User: The target is an XRE family transcriptional regulator from Pseudomonadota: MSPVSELQQCPQGNPSARSLLAKNLIRLRKGKKWSQEDLALECGLHRTFVAHVERQARNISIDNIERLATAFGVPVHVLLTPQGNRTVTS

The starting binder is this nanobody: EVKLVESGGGLVQPGGSLRLSCAASGFISRDDILGWYRQTPGKQRDLVADILYDGRPRYGDSVKGRFTISRDNTKNTVYLQMNSLKPEDTAVYYCARADLRSDGGLLYWGQGTQVTVSS

This is the structural model for those sequences.
């Protein structure tokens, strides 16, 4: 009897939810020219929590994901959507 | 449930000193961060200082070198010693708590205490 469960990565990998969230938070925050403190205060969270999430070092509740999405004015799914390069002609 | 009770605000001349205190009643874990924020009318609250359970502090740039945060874990109390006060330090000062182990780091606030620095 052998384990048959195999988690395969697609090309470019299949990033974890923590990784997707962290990358999207950093991208959106820097797009607004916000520090981690700015984002944290916008959400009612402590900066250290935001820093931990961006380092993928902490579980996060769905309620806190919703707080983060509301701070950016985006739907929750945007925080969990992989970002690829968008190139019109290359 | 943790309650935060601030004291020590008031009127002071420029160059003067004040000491703010905040007593946290209820359970305080080793993951709790205690701190002080301030708010002037029309602006968002700004970090003044916060301090980890082990005593490591962080300061806002405008107060570094003038203010000192400390905590007494046996009394669950955080202090802010404010020296060399300037008119720009006039604000409502809020004690704050975040518990990084639970609640996901939400900031909980005291009622605020007015500090006014004027000549």
């Amino acid at each position: 009897m052998s384990p048959v469960s195999e988690l395969q990565q697609c090309p470019q990998g299949n990033p974890s939810a923590r990784s997707l969230l962290a990358k999207n938070l950093i991208r959106l925050r820097k797009g607004k020219k916000w520090s981690q403190e700015d984002l944290a205060l916008e959400c009612g969270l402590h900066r250290t929590f935001v820093a931990h999430v961006e380092r993928q070092a902490r579980n996060i509740s769905i309620d806190n994901i919703e707080r983060l999405a509301t701070a950016f004015g985006v739907p929750v799914h945007v925080l969990l959507t992989p970002q690829g390069n968008r190139t019109v002609t290359s | 449930e943790v309650k935060l009770v601030e004291s020590g605000g008031g009127l002071v001349q420029p160059g003067g000193s004040l000491r703010l205190s905040c007593a946290a009643s209820g359970f305080i874990s080793r993951d709790d961060i205690l701190g002080w924020y301030r708010q002037t009318p029309g602006k968002q609250r700004d970090l003044v200082a916060d301090i980890l359970y082990d005593g490591r502090p962080r300061y806002g740039d405008s107060v570094k070198g003038r203010f000192t945060i400390s905590r007494d874990n046996t009394k669950n109390t955080v202090y802010l010693q404010m020296n060399s006060l300037k008119p720009e330090d006039t604000a409502v000062y809020y004690c704050a708590r975040a518990d990084l182990r639970s609640d996901g780091g939400l900031l909980y606030w005291g009622q605020g205490t007015q500090v006014t620095v004027s000549s």

How does it sit on the target?

Model: Its CDR3 loop runs along the target's G44–H46 loop, pairing backbones through binder G105 and L107, with L100 and L106 making further contacts nearby. Binder I33, D50 and A98 surround target H46, while binder R58 forms a salt bridge with target E37. Both chains have an R58, and numbering is sequential rather than by antibody convention. All structures and outcomes here are computed predictions, untested by experiment.

User: If we introduce I33T, G104F and G105M, should the binder improve?

Model: No, expect a decline. I33 rests against target H46, and the glycine backbones hydrogen-bond to target N64 and H46. The variant has no reliable placement. Larger side chains may crowd the loop, but no single mutation can be blamed.

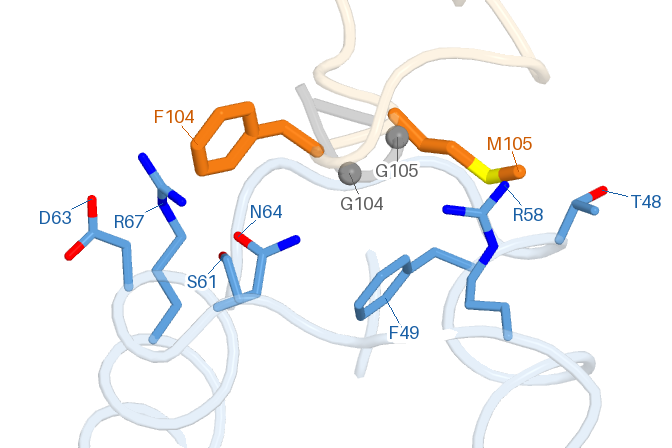
Binder G105M and G104F near target F49, R58 and N64, with old side chains gray, new ones orange and target residues blue. In every panel, a dashed line is a polar contact in that particular model; the description keeps to bonds found in a majority of the models.

User: Is D50N a poorer binder than the parent, our best design so far?

Model: Yes, it is predicted to be poorer. D50 hydrogen-bonds to target H46, and with asparagine the docking becomes uncertain. Since the two side chains are similar in size, the carboxylate itself probably matters.

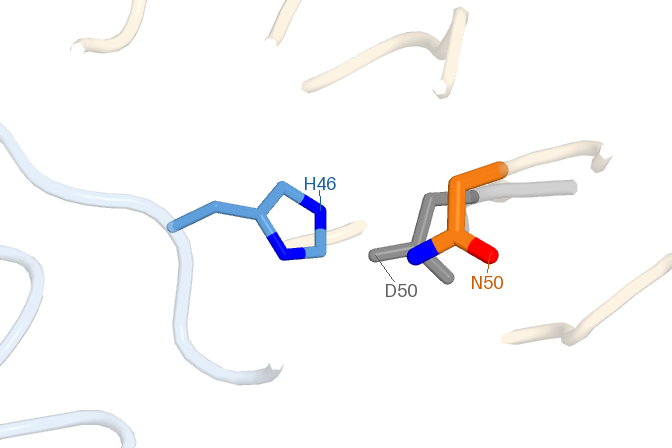
Binder D50N beside target H46.

User: Does R101D reduce affinity?

Model: No, it raises predicted affinity, and this variant becomes the parent. R101 has no lasting contact, whereas D101 grazes target R58. An acid plausibly suits that positive neighbor better than another arginine does.

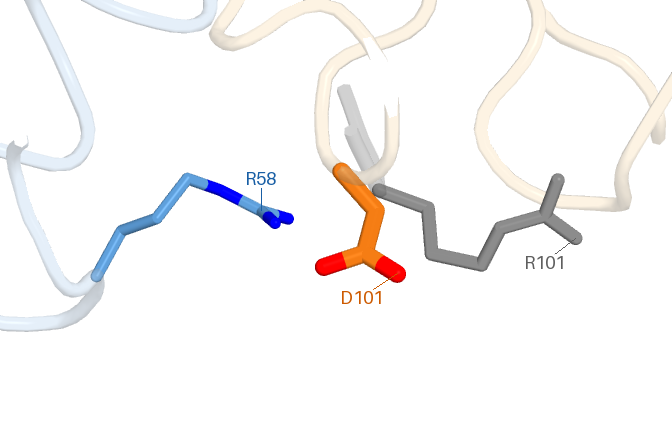
Binder R101D beside target R58.

User: Is A98F with G104S enhancing, neutral or detrimental?

Model: Strongly detrimental, by prediction. Small A98 fits against target H46, and G104 bonds to target N64. No dependable arrangement emerges for the variant. A phenyl ring may not fit at 98, though its effect is not separated from the serine's.

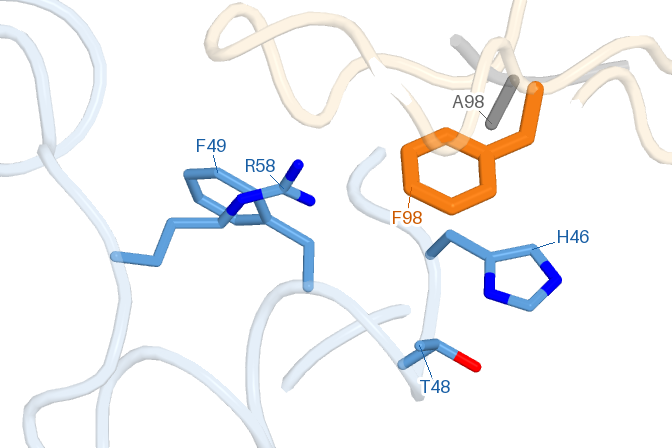
Binder A98F among target H46, T48, F49 and R58.

User: What would you expect from L100D, L106D and L107Q?

Model: Expect much weaker binding. In the parent, L100 lies against target T48, F49 and R58, L106 against L45 and R67, and L107 along G44–H46. Polar replacements probably sacrifice this nonpolar packing, and the variant cannot be placed with confidence.

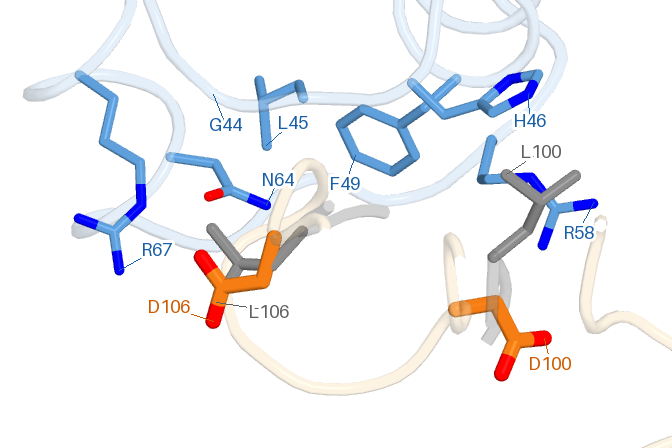
Binder L100D and L106D, overlaid on the parent's pose, near target L45, F49, R58 and R67.

User: Should L100T, G104N and G105S improve the binder?

Model: No, expect a steep decline, with no clear binding mode. Threonine offers target F49 less nonpolar surface than leucine, and replacing both glycines might strain the backbone that bonds to target N64 and H46.

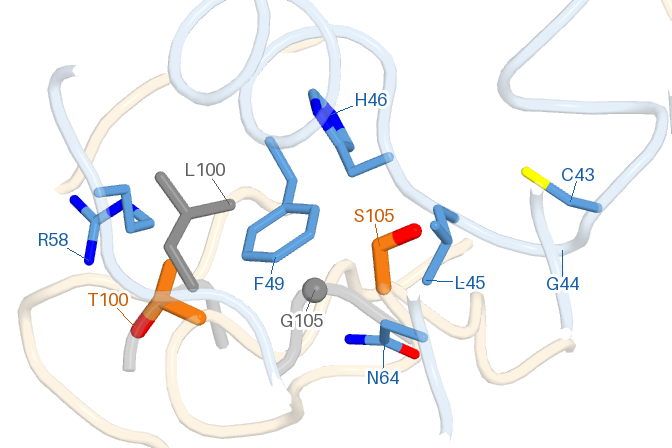
Binder L100T and G105S, overlaid on the parent's pose, near target H46, F49 and R58.

User: Is the variant with I33N and L100E a poorer binder?

Model: Yes, far poorer in the prediction, and its position is unresolved. The parent's I33 covers target H46 and T48, and L100 also meets T48. Making both polar likely removes a shared hydrophobic patch.

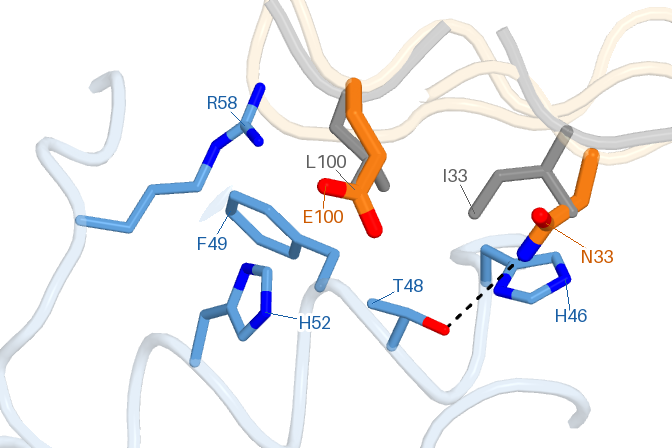
Binder L100E and I33N near target H46, T48, F49 and H52.

User: Do D50A, A98T and L100E reduce affinity?

Model: Yes, computed affinity drops sharply, and no trustworthy complex results. Alanine cannot make D50's hydrogen bond to target H46, threonine adds bulk where A98 meets that histidine, and glutamate puts charge where L100 meets target F49. Any of these could contribute.

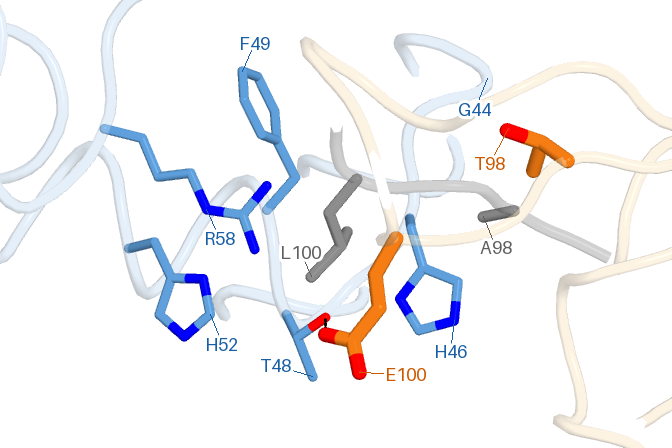
Binder L100E and A98T near target H46, T48 and F49.

User: How would you classify binder R58Y, G104P and L106A together?

Model: As highly detrimental to predicted affinity, with the docking left in doubt. Tyrosine cannot keep the salt bridge to target E37, proline constrains a backbone that bonds to target N64, and alanine lacks L106's reach toward target L45 and R67. This variant alone cannot separate their effects.

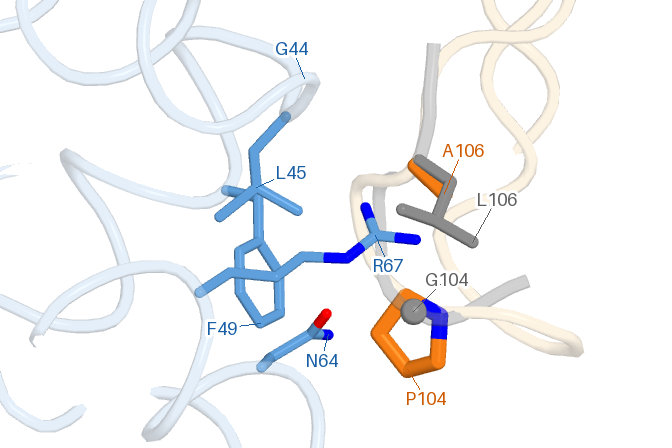
Binder G104P and L106A near target L45, N64 and R67.

User: What would you expect from L34M, R58Y and D103K in the binder?

Model: Expect stronger binding; this is the new parent. Binder R58 pairs with target E37 but also presses against the positive target R47. Y58 gives up the bridge and keeps the R47 contact without the like charge, while binder D50 gains a salt bridge to R47. That may explain the gain, although M34 and K103, which like their predecessors make no stable contact, could contribute. It also suggests that the previous loss owes more to G104P or L106A.

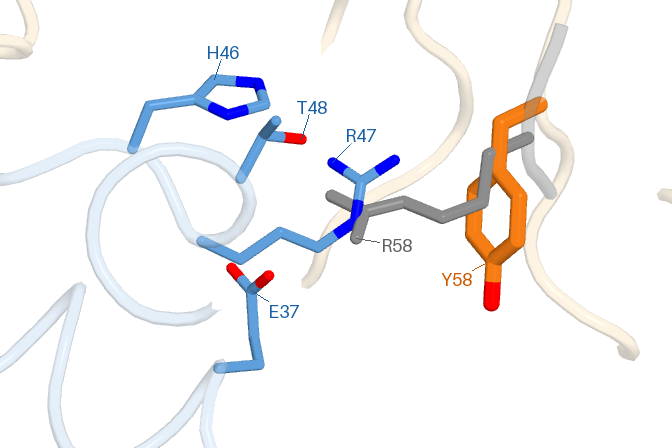
Binder R58Y near target E37, H46, R47 and T48.

User: If we add Y58E and S102R, should the binder improve?

Model: Yes, improvement is expected, and both carry forward. Where Y58 simply leans on target R47, E58 forms a salt bridge with it. Position 102 has no steady partner before or after, so charge pairing is the likelier cause, though it is not isolated.

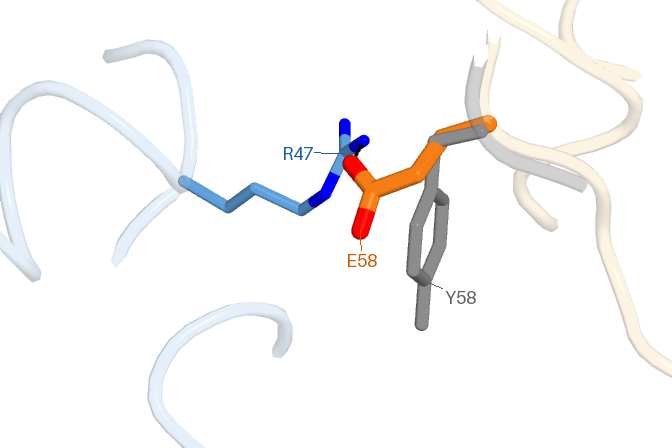
Binder Y58E beside target R47.

User: Is the I33R, L100K and G104E variant poorer than this parent?

Model: Yes, it is modelled as a much poorer binder, with no settled orientation. Charges replace I33 against target H46 and T48, L100 against T48 and F49, and G104 beside N64. Variants with either charge at 100 fare badly, suggesting a need for hydrophobicity, though other mutations always accompany them.

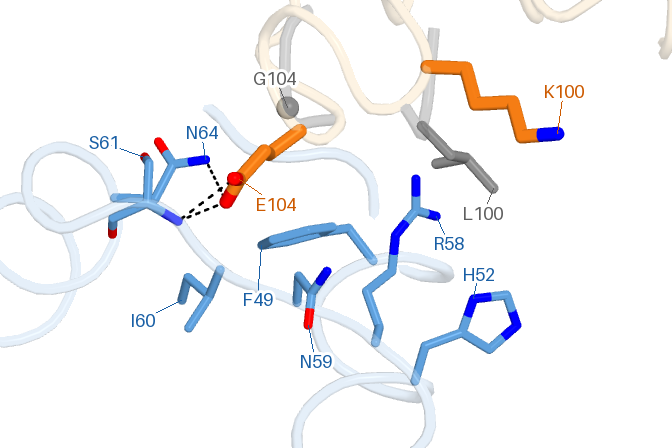
Binder G104E and L100K near target F49, R58 and N64.

User: Do L100I and L107H reduce affinity?

Model: Yes, predicted affinity falls greatly, and the placement is unreliable. Isoleucine stays hydrophobic but branches nearer the backbone, perhaps fitting target T48 and F49 poorly. Alternatively, the more polar histidine may disturb L107's packing and backbone bond at target G44.

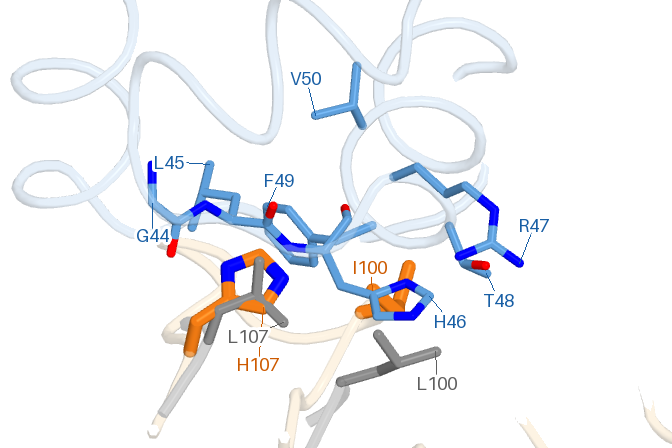
Binder L100I and L107H, overlaid on the parent's pose, near target G44, L45, H46, T48 and F49.

User: Is G104K alone enhancing, neutral or detrimental?

Model: Neutral in the prediction, so the parent stays. The hydrogen bond to target N64 uses the binder's backbone and survives the new side chain, although binder L107 no longer packs against target G44. Glycine therefore seems dispensable at 104.

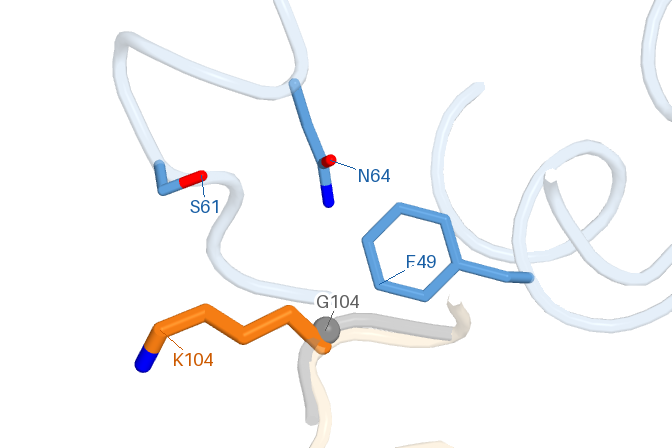
Binder G104K near target F49, S61 and N64.

User: What would you expect from D54N?

Model: Expect roughly unchanged binding, so it is not kept. Neither aspartate nor asparagine at this CDR2 position holds a contact with the target.

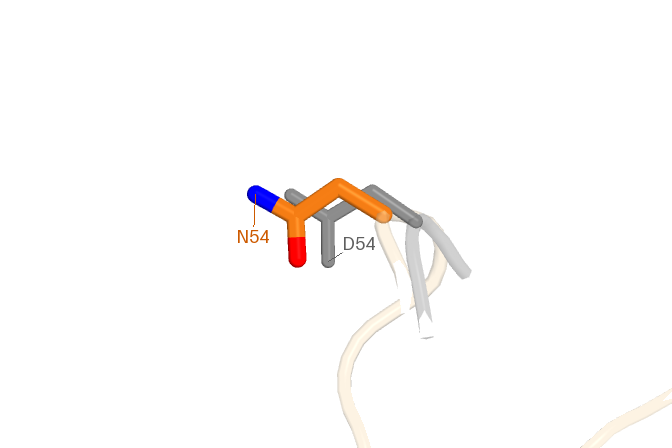
Binder D54N, with no target residue close enough to draw.

User: Should L52D, D54N and G104K together improve the binder?

Model: Yes, improvement is expected, and all three enter the parent. Positions 52 and 54 have no persistent contacts before or after, K104 keeps the bond to target N64, and binder L47 loses its contact with target R47. These contacts do not explain the gain. Since D54N and G104K are each neutral alone, L52D or the combination is probably responsible.

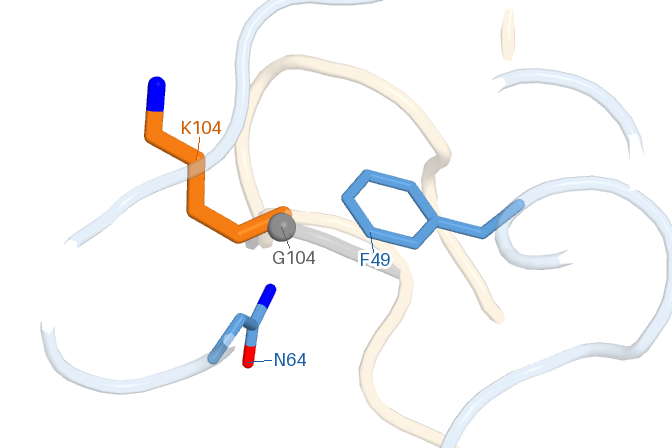
Binder G104K near target F49 and N64.

User: Do E58K, D101G and G105L reduce affinity?

Model: Yes, they greatly reduce modelled affinity. K58 puts a like charge beside target R47 in place of a salt bridge, and G101 loses the light touch on target R58. L105 keeps the backbone bond to target H46 and adds packing against target F49 and R58, while binder L47 reaches target E37. However, binder L100, L106 and L107 lose their packing against target F49, R67 and G44, respectively. Repulsion and a displaced loop may outweigh the new contacts.

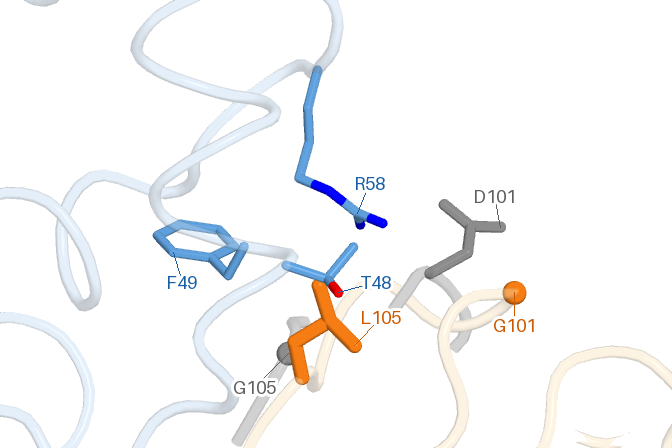
Binder G105L and D101G near target T48, F49 and R58.

User: Which design is best overall?

Model: The one carrying L34M, L52D, D54N, R58E, R101D, S102R, D103K and G104K: EVKLVESGGGLVQPGGSLRLSCAASGFISRDDIMGWYRQTPGKQRDLVADIDYNGRPEYGDSVKGRFTISRDNTKNTVYLQMNSLKPEDTAVYYCARADLDRKKGLLYWGQGTQVTVSS

It is predicted to bind far better than the starting design, with a confidently modelled interface.

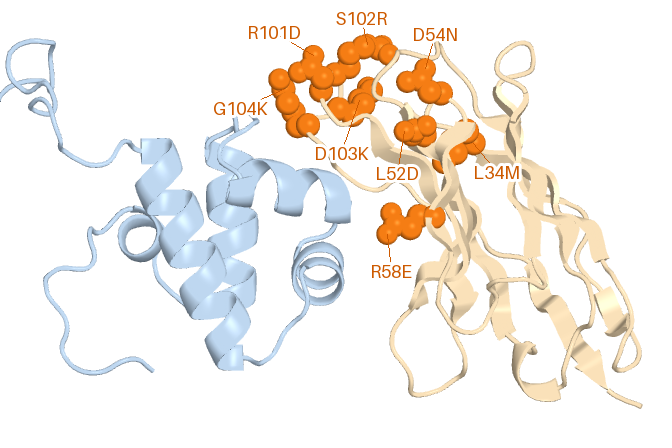
The whole final complex, with the target pale blue, the binder pale orange and side chains that differ from the start as orange spheres.

User: What does this target want from a binder?

Model: The predictions favor snug packing around target H46, supplied by hydrophobic I33 and L107 and small A98, with backbone bonds from G105 and L107 to the same target loop. They favor leucine at 100 against target T48 and F49, and at 106 against target L45 and R67. The binder's framework aromatics Y37 and W109 cover target L41, though neither is varied.

They also favor acids facing the target's arginines: binder D50 and E58 at target R47, with D50 also bonding to target H46, and D101 near target R58. Binder position 104 bonds through its backbone and tolerates lysine.

They disfavor neutralizing D50, a positive charge at binder 58, polar or charged replacements for I33 and the CDR3 leucines, and added bulk at 98 or 105. Apart from D50, these warnings rest on combined mutations, so each is less certain individually.